The site on Arabidopsis thaliana chloroplastic 6,7-dimethyl-8-ribityllumazine synthase posed a mixed chemical problem. A binder had to cover nonpolar side chains spread across helices and a strand, while accommodating a polar rim where acidic and basic groups lay close together.

Target sequence: VRHVTGSLIRGEGLRFAIVVARFNEVVTKLLLEGAIETFKKYSVREEDIEVIWVPGSFEIGVVAQNLGKSGKFHAVLCIGAVIRGDTTHYDAVANSAASGVLSASINSGVPCIFGVLTCEDMDQALNRSGGKAGNKGAETALTALEMASLFEHHLK

The starting design was a 92-residue minibinder: SDDEERRRLLLAAFVLHQILSVFDDNPDDPDLAESIVRAIKDVAPDAFGGVSPSDVERRVRDAADDMRDPDRRRRARDDLRDLLRRVERRAR

Structure prediction before any mutation:
Amino acid sequence: VRHVTGSLIRGEGLRFAIVVARFNEVVTKLLLEGAIETFKKYSVREEDIEVIWVPGSFEIGVVAQNLGKSGKFHAVLCIGAVIRGDTTHYDAVANSAASGVLSASINSGVPCIFGVLTCEDMDQALNRSGGKAGNKGAETALTALEMASLFEHHLK
Amino acid sequence: SDDEERRRLLLAAFVLHQILSVFDDNPDDPDLAESIVRAIKDVAPDAFGGVSPSDVERRVRDAADDMRDPDRRRRARDDLRDLLRRVERRAR
């Protein structure tokens, strides 16, 4: 049985795009900060990280697909926050974001990582963005590093 | 083309892993799982290379239906994990 592990993940030479939604910006800024902090910890250079702000989670998929197809990035992070109490269309927004990001991966051939928080309330969202439950943005960056490294180093 | 096939299979495994992660993060939201299955069906099963397109579609749809039933959610996850393992084996 072959195991693919991130035990030798080094971010040098890897380029990442981060698509981040302005909706619930208090939360998404924290997620973005966690993602960037993680990339720096693993030696990704600041000039190799490109941050693209979009209005909301609806827009993430289309932008991620375009970035993946550009040939410029080894992976695309998709960061957003959808909180049930903040929108009358919570299920539609969350479902559209998830399907858009997964479709972007398939259509672009580049890993597009779903890092959109879908939470019941603000307290839950804050706990997942640097609070007691960790930082989803940091988790998303770790996944991006692992997938980018796998595709770059083990498939070529 | 062997490298292209392996890349497609690893991307399929990645997508399945993301679906499982969404289920784990949102255990009480079966509509989200169903929407993801629907999106994958629409993008085409070429990403799941080597597995019959209708067979993959059926397995993912069955898992999504089972996720709607609290008594069947463990089975749904097990079925998706089994599909993931099959895709990973073919990627070797």
């Amino acid at each position: 049985v072959r195991h693919v592990t991130g035990s030798l993940i080094r971010g040098e030479g890897l380029r990442f795009a981060i698509v981040v939604a302005r909706f619930n910006e208090v939360v998404t800024k924290l997620l973005l900060e966690g993602a960037i902090e993680t990339f720096k910890k693993y030696s990704v250079r600041e000039e190799d990280i490109e941050v693209i702000w979009v209005p909301g989670s609806f827009e993430i998929g289309v932008v991620a697909q375009n970035l993946g197809k550009s040939g410029k990035f080894h992976a695309v992070l998709c960061i957003g926050a959808v909180i049930r109490g903040d929108t009358t269309h919570y299920d539609a927004v969350a479902n559209s974001a998830a399907s858009g990001v997964l479709s972007a991966s398939i259509n672009s051939g580049v890993p597009c990582i779903f890092g959109v928080l879908t939470c019941e309330d603000m307290d839950q969202a804050l706990n997942r963005s640097g609070g007691k439950a960790g930082n989803k943005g940091a988790e998303t960056a770790l996944t991006a590093l692992e997938m980018a490294s796998l595709f770059e180093h083990h498939l070529k | 083309s062997d490298d292209e096939e392996r890349r497609r299979l690893l991307l399929a495994a990645f997508v399945l892993h993301q679906i499982l992660s969404v289920f784990d993060d949102n255990p009480d939201d079966p509509d989200l799982a169903e929407s993801i299955v629907r999106a994958i069906k629409d993008v085409a099963p070429d990403a799941f290379g080597g597995v019959s397109p209708s067979d993959v579609e059926r397995r993912v749809r069955d898992a999504a239906d089972d996720m709607r039933d609290p008594d069947r959610r463990r089975r749904a996850r097990d079925d998706l994990r089994d599909l993931l393992r099959r895709v990973e084996r073919r990627a070797r």

Its first helix lay against target residues including P111, I113 and F151, its second against target N95 through I106, and the connecting loop near target D91. All structures and binding effects here were computed rather than measured, and may be mistaken. Each step altered the working design, meaning the best binder so far, and only improvements were carried forward.

## Step 1: Positions 22 and 29

The substitutions were V to N at position 22, in helix 1, and D to H at position 29, in the loop. V22 had no steady target contact, while D29 sat near the like-charged target D91. The pair was predicted to underperform the working design. No reliable bound arrangement emerged, leaving the cause unclear.

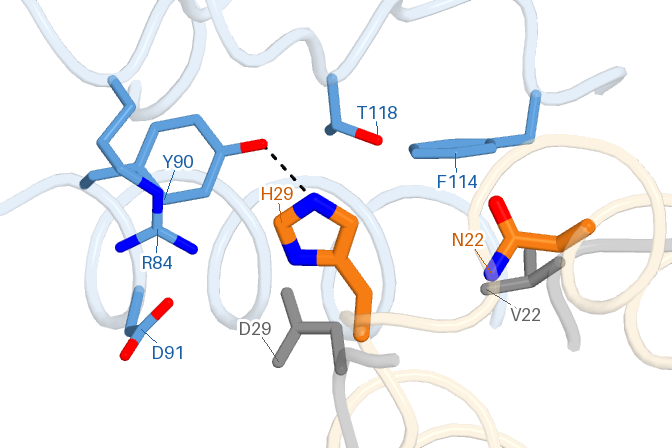
D to H at position 29 and V to N at position 22 near target R84, D91 and F114, with old side chains gray, new ones orange and target residues blue. Dashes in these pictures mark polar contacts in a single prediction; the description keeps to bonds found in a majority of the models.

## Step 2: Positions 31 and 49

D to G at position 31, in helix 2 near target D91, came with G to Q at position 49, a loop site without steady contact. The modelled hold was neither tighter nor looser. Neither new residue engaged the target, and the binder shifted, gaining contacts with target T143 and K136 but losing others, perhaps an even trade.

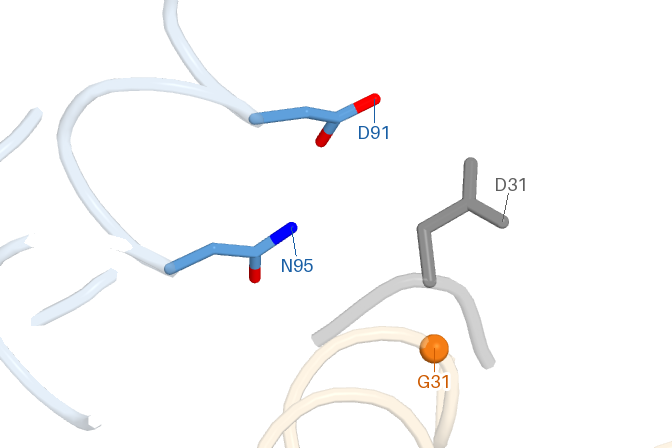
D to G at position 31, with target D91 and N95.

## Step 3: Position 32

L to H at position 32 replaced a helix 2 residue that rested against target N95 and shared a backbone hydrogen bond with it. The variant was predicted to bind about equally well. Histidine touched target A94 and N95 and hydrogen-bonded to the latter, apparently filling leucine's role.

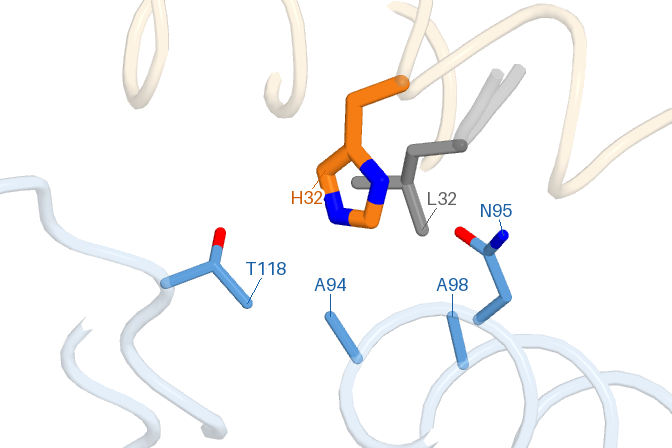
L to H at position 32, with target A94, N95 and A98.

## Step 4: Position 14

F to L at position 14 changed a helix 1 residue nestled against target P111, C112, I113 and M147. The prediction placed it far above the working design, and it was kept. Leucine retained all those partners except C112, while binder D25 reached target R128 and binder N26 hydrogen-bonded to target Y90. A smaller nonpolar side chain may have let the helix settle better.

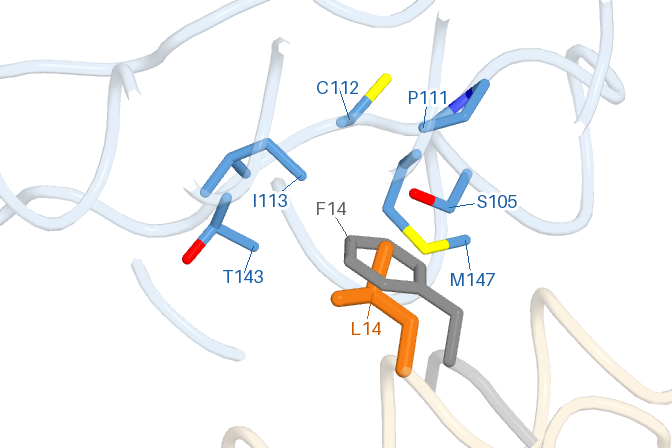
F to L at position 14, with target P111, C112, I113 and M147.

## Step 5: Positions 20 and 92

L to I at position 20, in helix 1, accompanied R to Q at position 92, the binder's C-terminus. Neither original residue steadily touched the target. Predicted binding stayed flat. Binder S35 gained a hydrogen bond to target N95, but both new residues remained uninvolved, which probably explains the indifference.

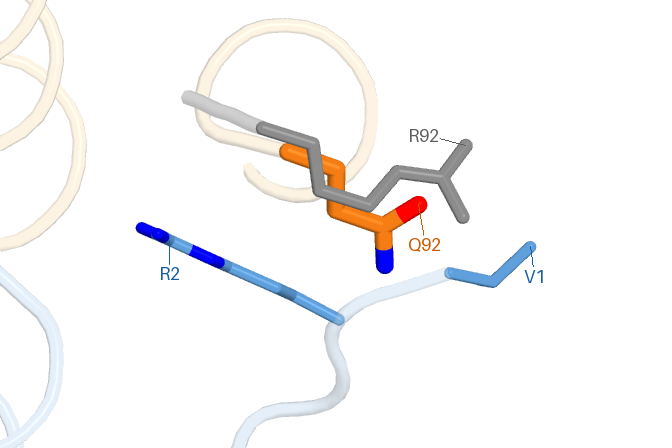
R to Q at position 92, with target V1 and R2.

## Step 6: Position 53

P to L at position 53 altered helix 3, away from the interface. The variant underperformed the working design in the prediction. Leucine made no steady contact either, and binder D25 gained a backbone hydrogen bond with target R128, so the contacts did not explain the decline.

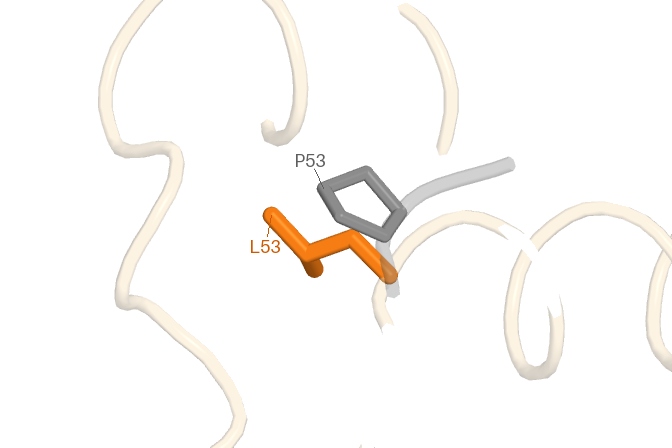
P to L at position 53, with no target residue near enough to draw.

## Step 7: Positions 6 and 32

R to L at position 6, in helix 1, was paired with L to Y at position 32. The old residues touched target L155 and A94, respectively. The computed hold was far looser, and the binder could not be placed with confidence. Tyrosine may have been too bulky, but the loss of arginine could also have mattered.

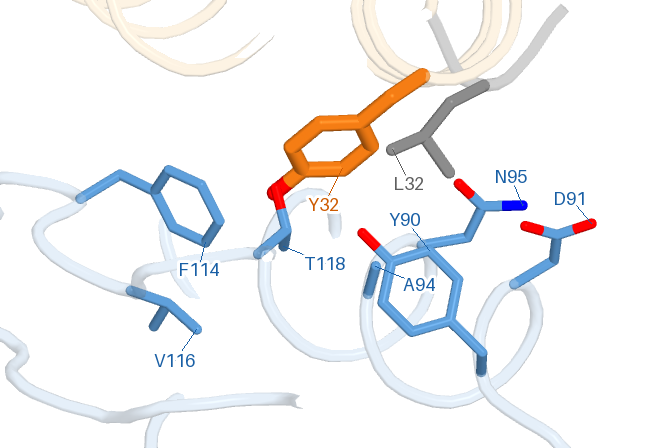
L to Y at position 32, with target Y90, A94, N95 and T118.

## Step 8: Positions 14 and 43

L to R at position 14 came with V to T at position 43, in helix 2. L14 lay against target P111, I113 and M147, while V43 grazed target S103. The pair was predicted to bind far worse, with no dependable pose. Burying a charge in a nonpolar patch was the likelier cause, although it was not tested alone.

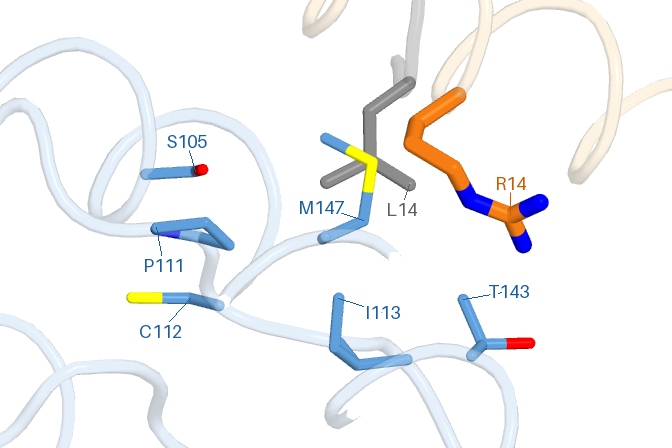
L to R at position 14, with target P111, I113 and M147.

## Step 9: Positions 10 and 35

The substitutions were L to H at position 10, where helix 1 met target L150, F151 and L155, and S to G at position 35, where helix 2 brushed target N95. The calculation put the pair above the working design, and both were kept. Each new residue retained its predecessor's partners. Elsewhere, binder D25 gained a backbone hydrogen bond with target R128, while binder N26 lost its bond to target Y90. These exchanges offered no clear explanation, and neither substitution could be credited alone.

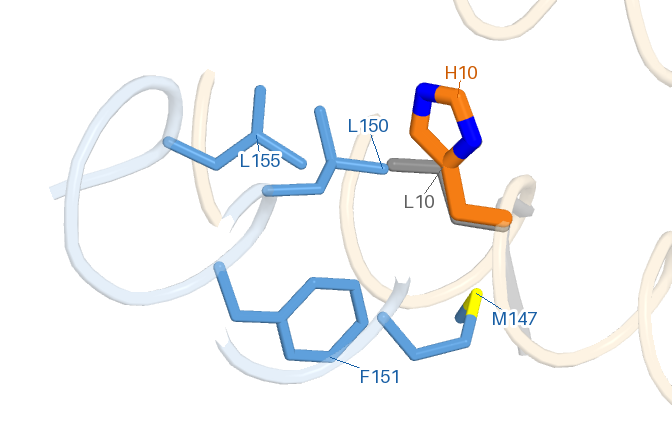
L to H at position 10, with target L150, F151 and L155.

## Step 10: Position 29

D to N at position 29 neutralized a residue that formed a salt bridge with target R84 but also sat near the acidic target D91 and E120. Expected binding stayed about the same. Asparagine only skimmed these residues and target Y90, suggesting that lost attraction offset relieved repulsion.

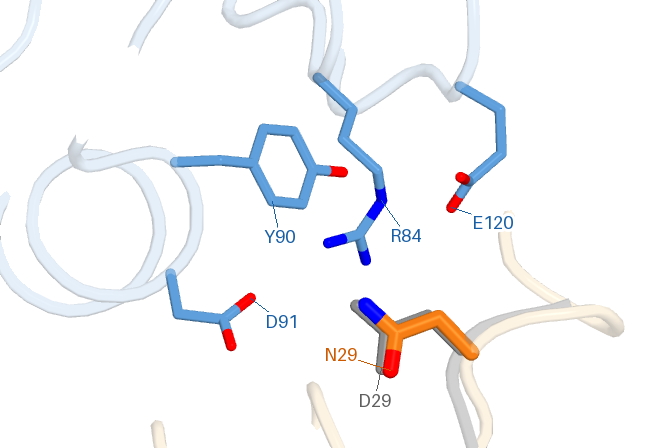
D to N at position 29, with target R84, Y90, D91 and E120.

## Step 11: Positions 29 and 36

D to W at position 29, beside that charged cluster, came with I to H at position 36, where helix 2 pressed against target N95 and A98. The pair was predicted to underperform the working design by a wide margin. Tryptophan found no steady partner. Histidine touched target S99 and L102, hydrogen-bonding to the former's backbone, and binder D25 lost target R128. Either an oversized loop residue or a more polar helix face could have unsettled the fit.

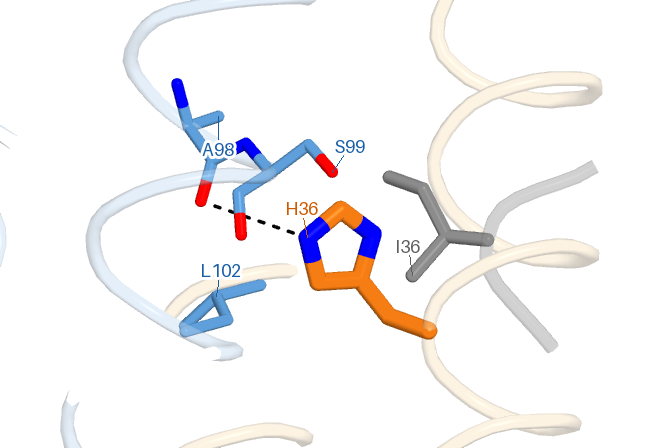
I to H at position 36, with target A98, S99 and L102 and the old binder overlaid on the new pose.

## Step 12: Positions 26 and 32

N to S at position 26, in the loop, accompanied L to I at position 32. N26 hydrogen-bonded to target T118, and L32 lightly touched target Y90, A94, N95 and T118. The modelled hold was much looser. Serine kept the hydrogen bond, but isoleucine grazed only target N95, and binder I36 and I40 lost packing contacts. Isoleucine branches close to the backbone and may have displaced helix 2, though serine's share was unknown.

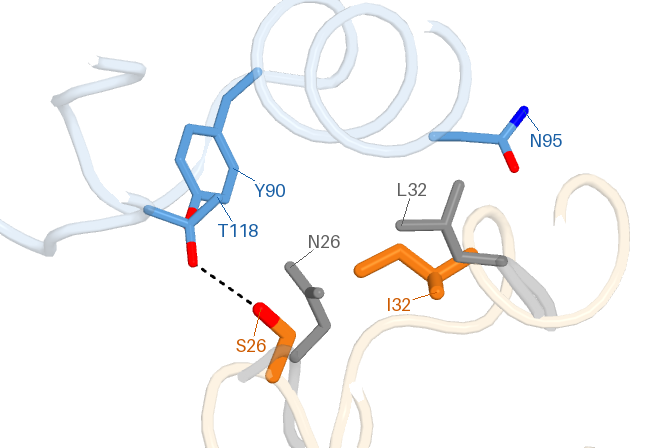
L to I at position 32 and N to S at position 26, with target Y90, N95 and T118 and the old binder overlaid on the new pose.

## Step 13: Position 35

G to H at position 35 added a side chain where glycine just reached target N95. The variant was expected to bind about as well as the working design. Histidine's contact was equally faint, suggesting room to spare at this edge.

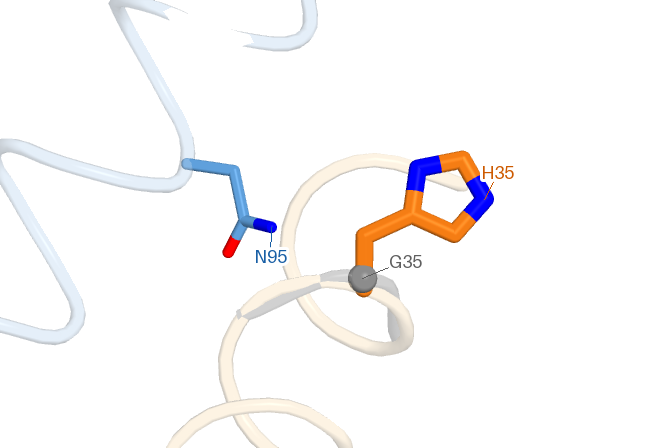
G to H at position 35, with target N95.

## Step 14: Position 28

D to R at position 28 reversed the charge of a loop residue that brushed target Q124. The prediction placed it level with the working design. Arginine grazed target E120 without forming a salt bridge, probably too peripheral a contact to matter.

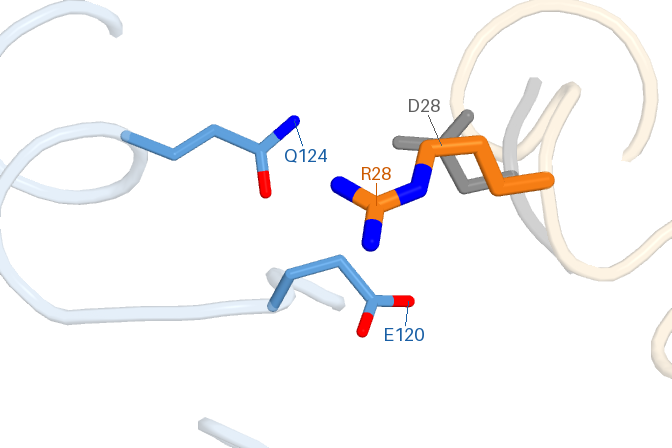
D to R at position 28, with target E120 and Q124.

## Step 15: Positions 29 and 31

D to S at position 29 came with D to G at position 31. D29 still faced target R84, D91 and E120, while D31 had no steady partner. Predicted binding went up, and both were kept. Serine hydrogen-bonded to target R84 and D91, glycine made no steady contact, and binder N26 regained target Y90. A hydroxyl can both donate and accept hydrogen bonds, which may suit this mixed-charge rim. Merely removing the charge had not helped in step 10, though glycine's contribution here could not be separated.

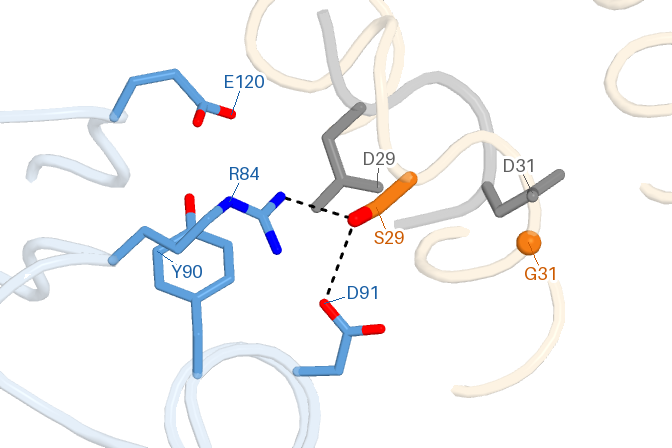
D to S at position 29 and D to G at position 31, with target R84, Y90, D91 and E120.

## Step 16: Positions 3 and 26

D to L at position 3, where helix 1 touched target L155, accompanied N to A at position 26, which hydrogen-bonded to target Y90 and T118. The pair was computed to underperform the working design. Leucine added contact with target K156, but alanine lost both hydrogen bonds, and binder S29 lost its own. Disruption of the loop's polar network was a plausible cause.

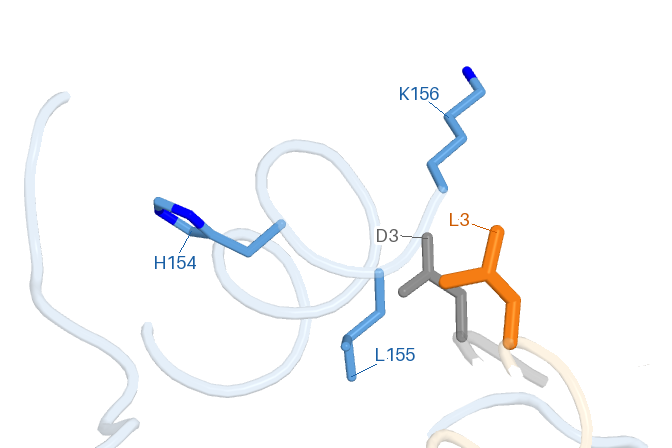
D to L at position 3, with target H154, L155 and K156.

## Step 17: Positions 3 and 32

D to L at position 3, beside target L155, was now paired with L to I at position 32, where leucine lay against target D91, A94 and N95. The predicted hold was looser. Binder L3 again reached target K156, isoleucine retained only target A94, and binder S29 lost its bond to target D91. Poorer packing by isoleucine would fit step 12, but the substitution shared with step 16 could also have contributed.

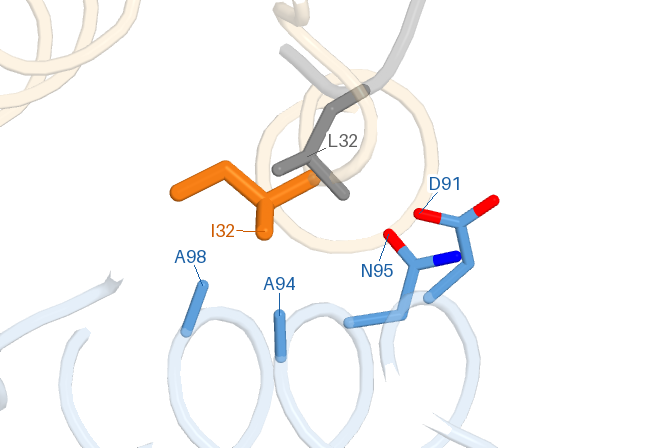
L to I at position 32, with target D91, A94, N95 and A98.

## What the predictions favored

The best design came from step 15 and was predicted to bind far better than the start, with a confidently modelled interface. It carried L to H at position 10, F to L at position 14, D to S at position 29, D to G at position 31 and S to G at position 35.

Its sequence: SDDEERRRLHLAALVLHQILSVFDDNPDSPGLAEGIVRAIKDVAPDAFGGVSPSDVERRVRDAADDMRDPDRRRRARDDLRDLLRRVERRAR

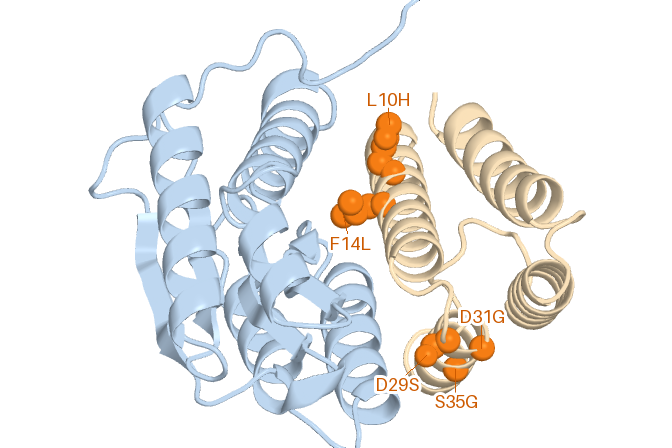
The final complex, with the target pale blue, the binder pale orange and side chains that differ from the start as orange spheres.

The predictions favored a nonpolar center bordered by a hydrogen-bonding loop. The clearest preference was for leucine over phenylalanine at binder position 14, against target P111, I113 and M147. Around it, binder H10 and L11 covered target F151, while binder V15, I19 and I40 covered target L102 and binder Q18 hydrogen-bonded to the backbone of target F114. On helix 2, the aliphatic L32 and I36 fitted around target N95. In the loop, neutral polar side chains were favored: binder N26 for target Y90 and T118, and binder S29, introduced alongside G31, for target R84 and D91. Binder positions 28 and 35 appeared tolerant.

The predictions argued against replacing binder P53 with leucine. More tentatively, because these were tried only in pairs, they argued against a charge at position 14, large rings at 29, tyrosine or isoleucine at 32, histidine at 36, leucine at 3 and shorter side chains at 26.